The surface that the binder covered was built mainly from helices, with a patch of leucine, isoleucine, proline and tyrosine side chains bordered by arginines and a lysine. It belonged to a ribosomal protein/NADH dehydrogenase domain-containing protein from Mucorales, possibly represented here by a single domain.

Target sequence: MSLRAAQSTREILKHLSSGPGAARLPSNVSKIALTFASKGKNESAGARHFLQENLPRIRYNNPHIEYEVYKTLDASTKPTIAVHFSNGSSKVIEIPRVHSNVIVDQVFAATPN

The starting minibinder had 63 residues: QKIFNDREILAHQILGEEAIEEGDEERGKELARVLYFAYLQKFGFNYSPEVIALIEKYKKEFQ

All structures and binding outcomes were predictions, with no affinity measurements behind them.

The binder's first helix supplied most of the interface. Its R7, L10, A11 and I14 gathered around target Y60, while E17, E21 and E22 paired with basic side chains. Each trial was compared with the parent sequence, the best design up to that point. Residues belong to the binder unless marked as the target's.

In trial 1, E22M was favored by the calculation. Glutamate had formed a salt bridge with target R4, whereas methionine lay against target L51 and Q52, and E18 also gained contact with that glutamine. Nonpolar packing was probably worth more here than the ion pair. The replacement entered the parent sequence.

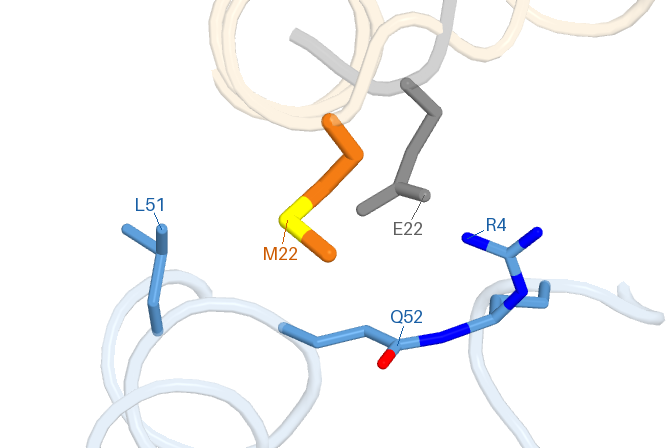
E22M is shown with the old side chain in gray, the new one in orange, and target R4, L51 and Q52 in blue. Only one of the repeated predictions is pictured each time, with dashes for its possible hydrogen bonds; only those that persist from model to model count as bonds in the text.

Trial 2, R7Y+E8K, was strongly disfavored. R7 had rested on target Y60 and hydrogen-bonded to its backbone, while E8 had touched target T9 and L13. The variant could not be placed reliably, so loss of these contacts remained only a plausible explanation.

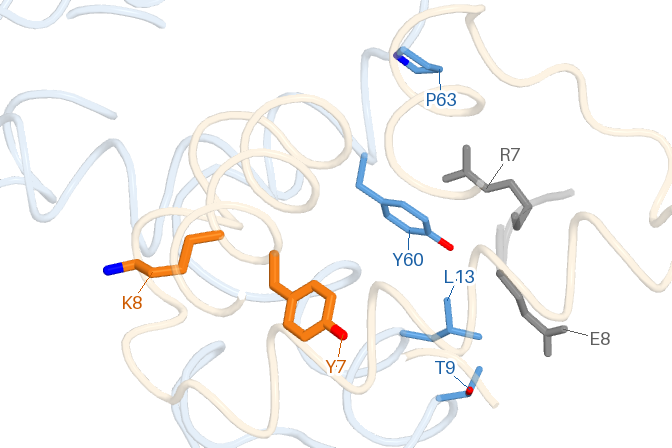
R7Y+E8K is overlaid on the parent pose beside target T9, L13, Y60 and P63.

The calculation strongly disfavored A11V in trial 3. Alanine had sat against target Y60, and no dependable binding arrangement emerged with valine. A branched side chain may have been too bulky where the helix approached the target so closely.

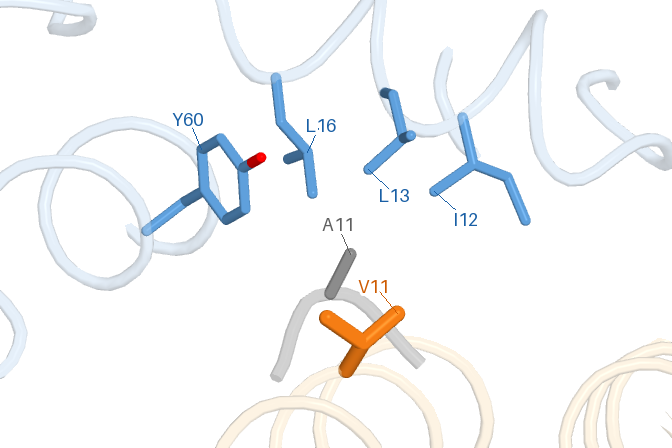
A11V is overlaid on the parent pose among target I12, L13, L16 and Y60.

R7T+L10V, in trial 4, was heavily disfavored. The original residues had both touched target Y60, with L10 also reaching target P63. Shorter, beta-branched side chains offer less reach and suit helices less well, but the variant's position was too uncertain to confirm either explanation.

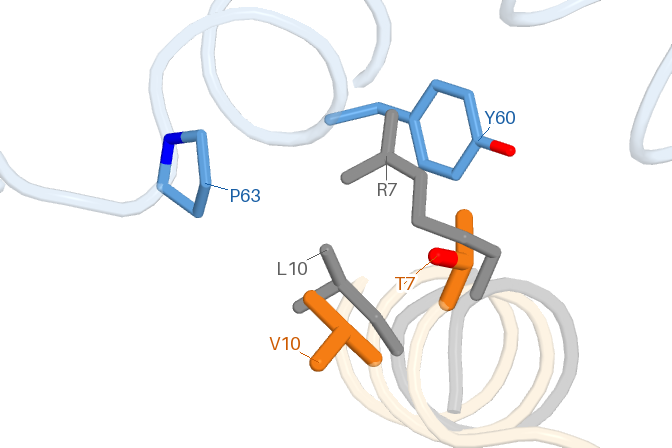
R7T+L10V is superimposed on the parent pose near target Y60 and P63.

Trial 5 combined A11I+L15F and was strongly disfavored. Both replacements added bulk, one facing target Y60 and the other where leucine had met target L3 and I12. No trustworthy complex resulted. Given A11V, crowding at position 11 might have sufficed.

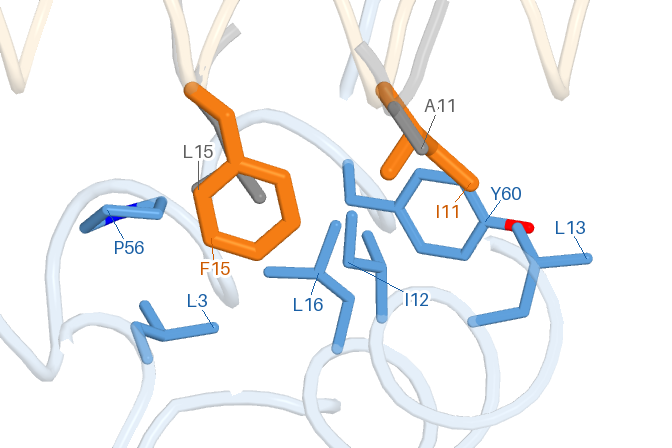
A11I+L15F is laid onto the parent pose with target L3, I12, L16 and Y60.

In trial 6, D24E+R27Y was disfavored by a wide margin. D24 had paired with target R4, while R27 had leaned on that arginine and donated a hydrogen bond to the backbone of target L3. The replacements may have disrupted this polar network, although their own contacts could not be established.

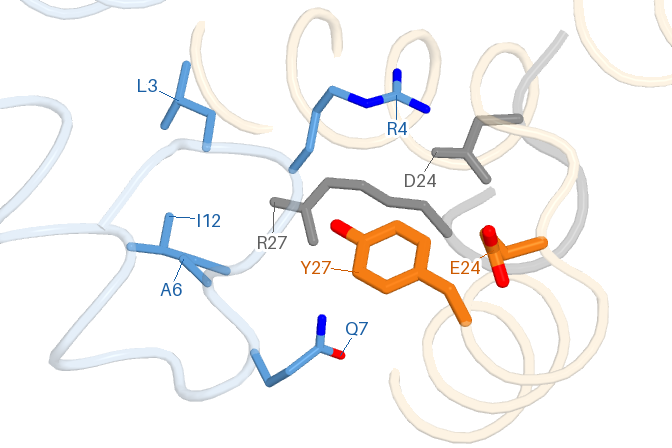
D24E+R27Y is overlaid on the parent pose near target L3, R4 and A6.

F4L, in trial 7, was neither favored nor disfavored. Both side chains merely grazed target T9 from a loop, consistent with a peripheral role. The parent sequence stayed unchanged.

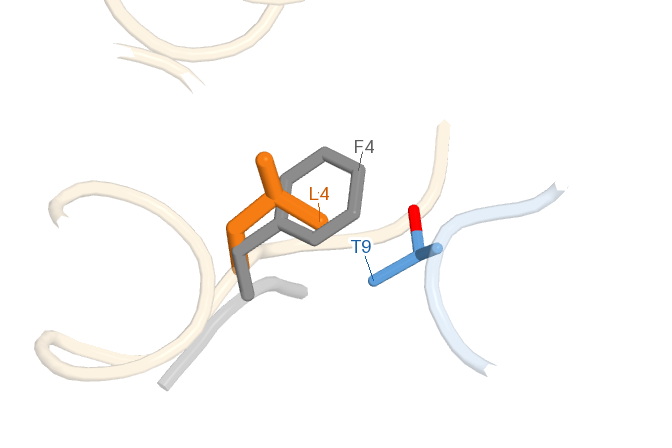
F4L is shown beside target T9.

The calculation disfavored R27L in trial 8. A leucine side chain cannot donate the hydrogen bond that arginine had made to the backbone of target L3. Although the variant had no reliable placement, this single replacement suggested that R27 contributed in its own right.

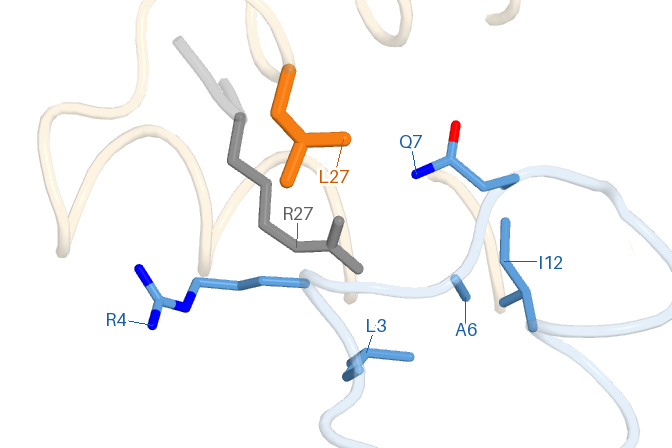
R27L appears with target L3, R4, A6 and Q7.

Trial 9, F4L+E18T, was strongly favored by the calculation. L4 still only brushed target T9, but threonine kept glutamate's contact with target Q52 and added target P56. E21 also gained packing against target L51 and a salt bridge to target R59. Because F4L alone had been neutral, E18T probably supplied the gain, perhaps by letting the helix settle closer. Both replacements were carried forward.

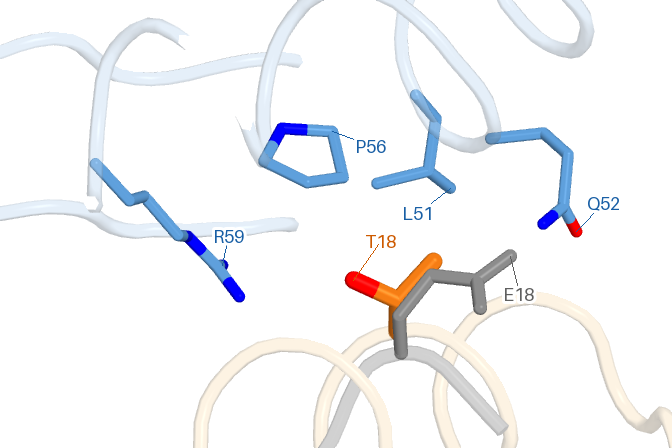
E18T is shown among target L51, Q52, P56 and R59.

In trial 10, E21K+G23V was strongly disfavored. Lysine hydrogen-bonded to the backbone of target V69 but gave up glutamate's contacts with target L51, R59 and K71. Valine reached target F36, S38 and R48, yet the binder shifted and R27 lost its bonds to the target backbone. Either positive charge near basic residues or loss of a flexible loop glycine could have been responsible.

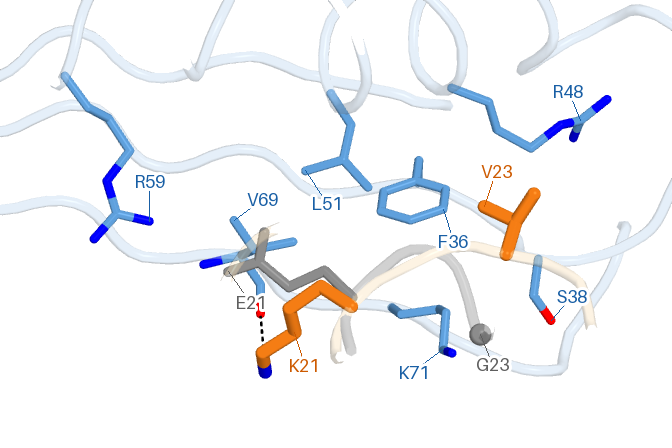
E21K+G23V appears with target F36, R48, R59, V69 and K71.

R7F+D24Y was heavily disfavored in trial 11. The aromatic side chains could reproduce neither R7's hydrogen bond to the backbone of target Y60 nor D24's salt bridge with target R4. This may have loosened both ends of the interface, but the modelled arrangement was unreliable.

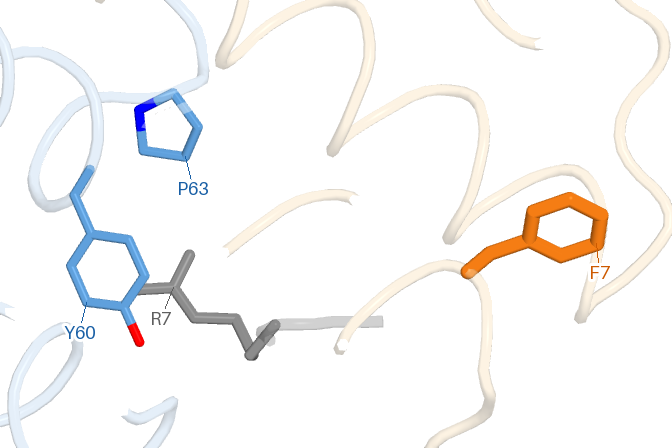
R7F is superimposed on the parent pose beside target Y60 and P63.

The calculation strongly disfavored E17N+G23A in trial 12. Asparagine scarcely reached target R59, glutamate's former salt-bridge partner, and position 23 stayed at the fringe of target K71. D24 and R27 found new partners, while E8, H12 and T18 lost packing contacts. The effects of lost charge and an altered loop could not be separated.

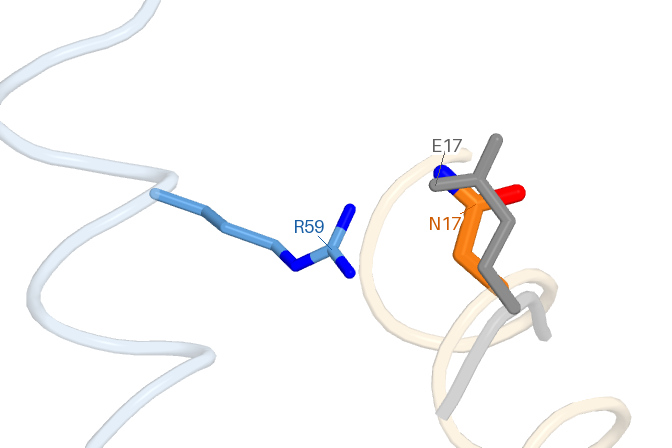
E17N is shown next to target R59.

In trial 13, Q41H left the calculated outcome essentially unchanged. Neither side chain made persistent contact with the target from this site on the second helix, and Q41 was retained.

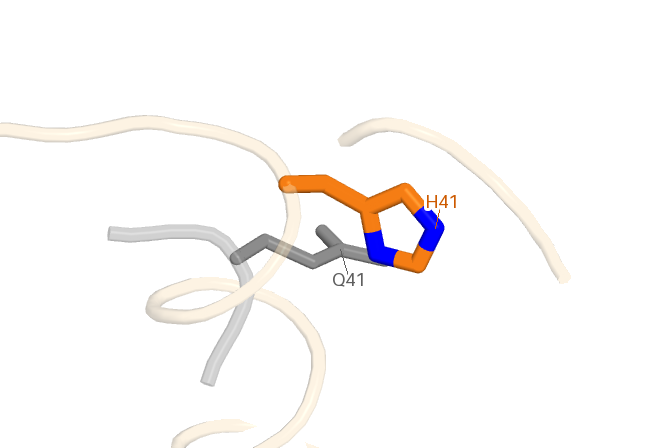
Q41H is shown with no target residue close enough to draw.

Trial 14, I20L+M22Q, was disfavored. Position 20 lost a glancing contact with target K71, while glutamine preserved the packing against target L51 and Q52 and added a hydrogen bond to the latter. Together with trial 1, this suggested a preference for nonpolar character at position 22, although I20L may have contributed.

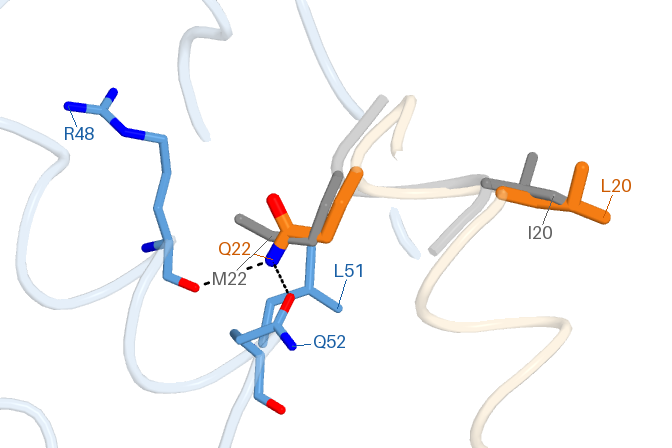
I20L+M22Q appears with target R48, L51 and Q52.

A11L was strongly disfavored in trial 15. Leucine touched target I12 and L13 as well as Y60, but R7 lost its hold on that tyrosine and E8 parted from target L13. As with valine and isoleucine, excess bulk was the likely problem: a larger residue can gain contacts while displacing its neighbors.

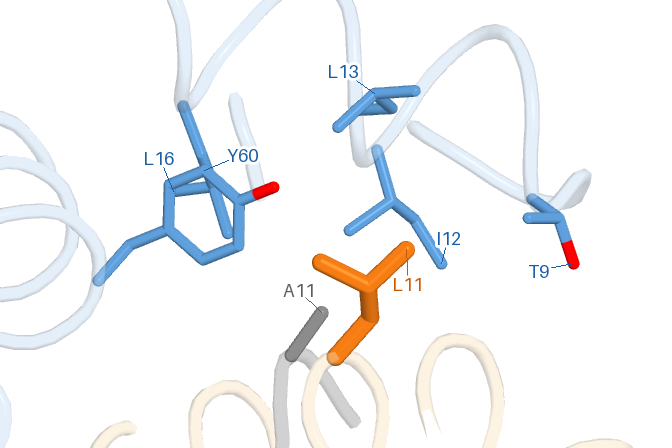
A11L is shown among target T9, I12, L13, L16 and Y60.

In trial 16, the calculation disfavored E8N. The shorter asparagine still met target T9 but no longer reached target L13. A new contact between L15 and target L16 apparently did not compensate.

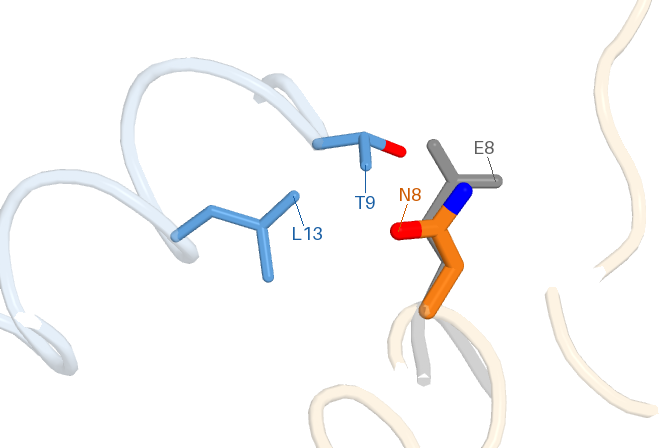
E8N appears beside target T9 and L13.

F43P, in trial 17, was favored by the calculation. Neither residue engaged the target steadily, although E30 gained a hydrogen bond to target Q7. Proline may have stiffened its loop, but direct contacts did not explain the result. F43P joined the parent sequence.

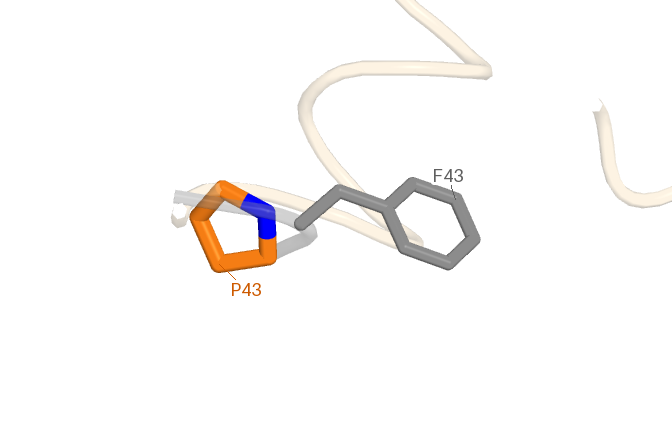
F43P is shown with no target residue within drawing range.

Trial 18, E21I+D24N, came out about level with the parent sequence. Isoleucine lay against target F36, L51 and V69, and its backbone hydrogen-bonded to target K71. The two positions surrendered their salt bridges to target R59 and R4, and L15, T18 and R27 each lost a contact. Added nonpolar packing may have offset these losses. The pair was not retained.

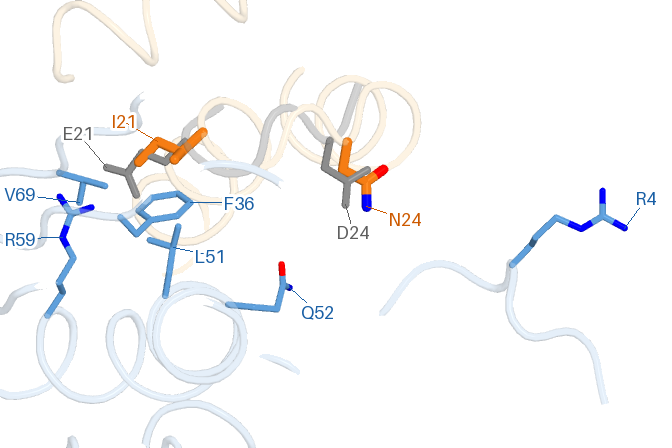
E21I+D24N appears with target R4, F36, L51, R59 and V69.

In trial 19, E8F was disfavored. Phenylalanine touched target T9 but not L13, and the bond from E30 to target Q7 disappeared. Since both a smaller and a larger residue had fared worse, glutamate's flexible reach or its charge probably mattered.

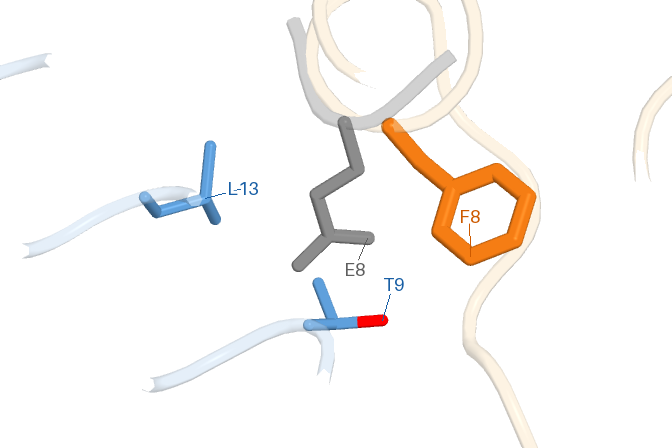
E8F is shown beside target T9 and L13.

The best design was therefore that of trial 17, which carried F4L+E18T+E22M+F43P and was strongly favored over the start, with a confidently predicted interface.

Final sequence: QKILNDREILAHQILGETAIEMGDEERGKELARVLYFAYLQKPGFNYSPEVIALIEKYKKEFQ

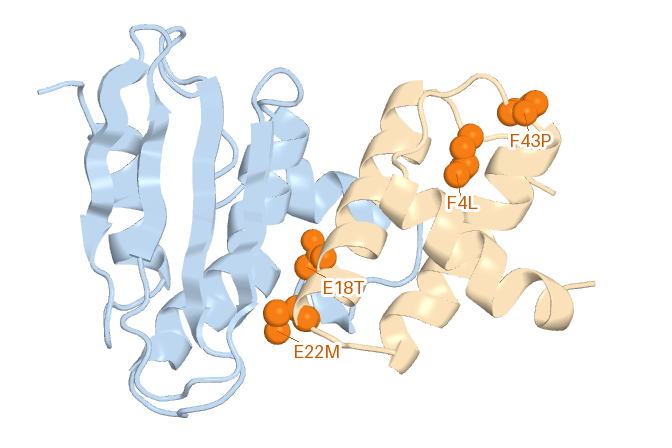
The final complex is shown with the target in pale blue, the binder in pale orange, and side chains that differ from the start as orange spheres.

Overall, the predictions favored a helix fitted closely around target Y60, with arginine at position 7, a small alanine at 11, and nonpolar L10 and I14 alongside. They preferred glutamate at 8 against target T9 and L13, compact threonine at 18 against target Q52 and P56, and methionine at 22 against target L51 and Q52. At the margins, the preferred design offered E17 and E21 to target R59, D24 and E26 to target R4, and R27 to the target's N-terminal backbone, although isoleucine at 21 and asparagine at 24 were tolerated together. Away from the interface, proline was favored at 43. The predictions argued against enlarging A11 or exchanging E8 or R27 and, less directly because the evidence came from paired replacements, against replacing R7 or G23, neutralizing E17, or placing a positive charge at 21.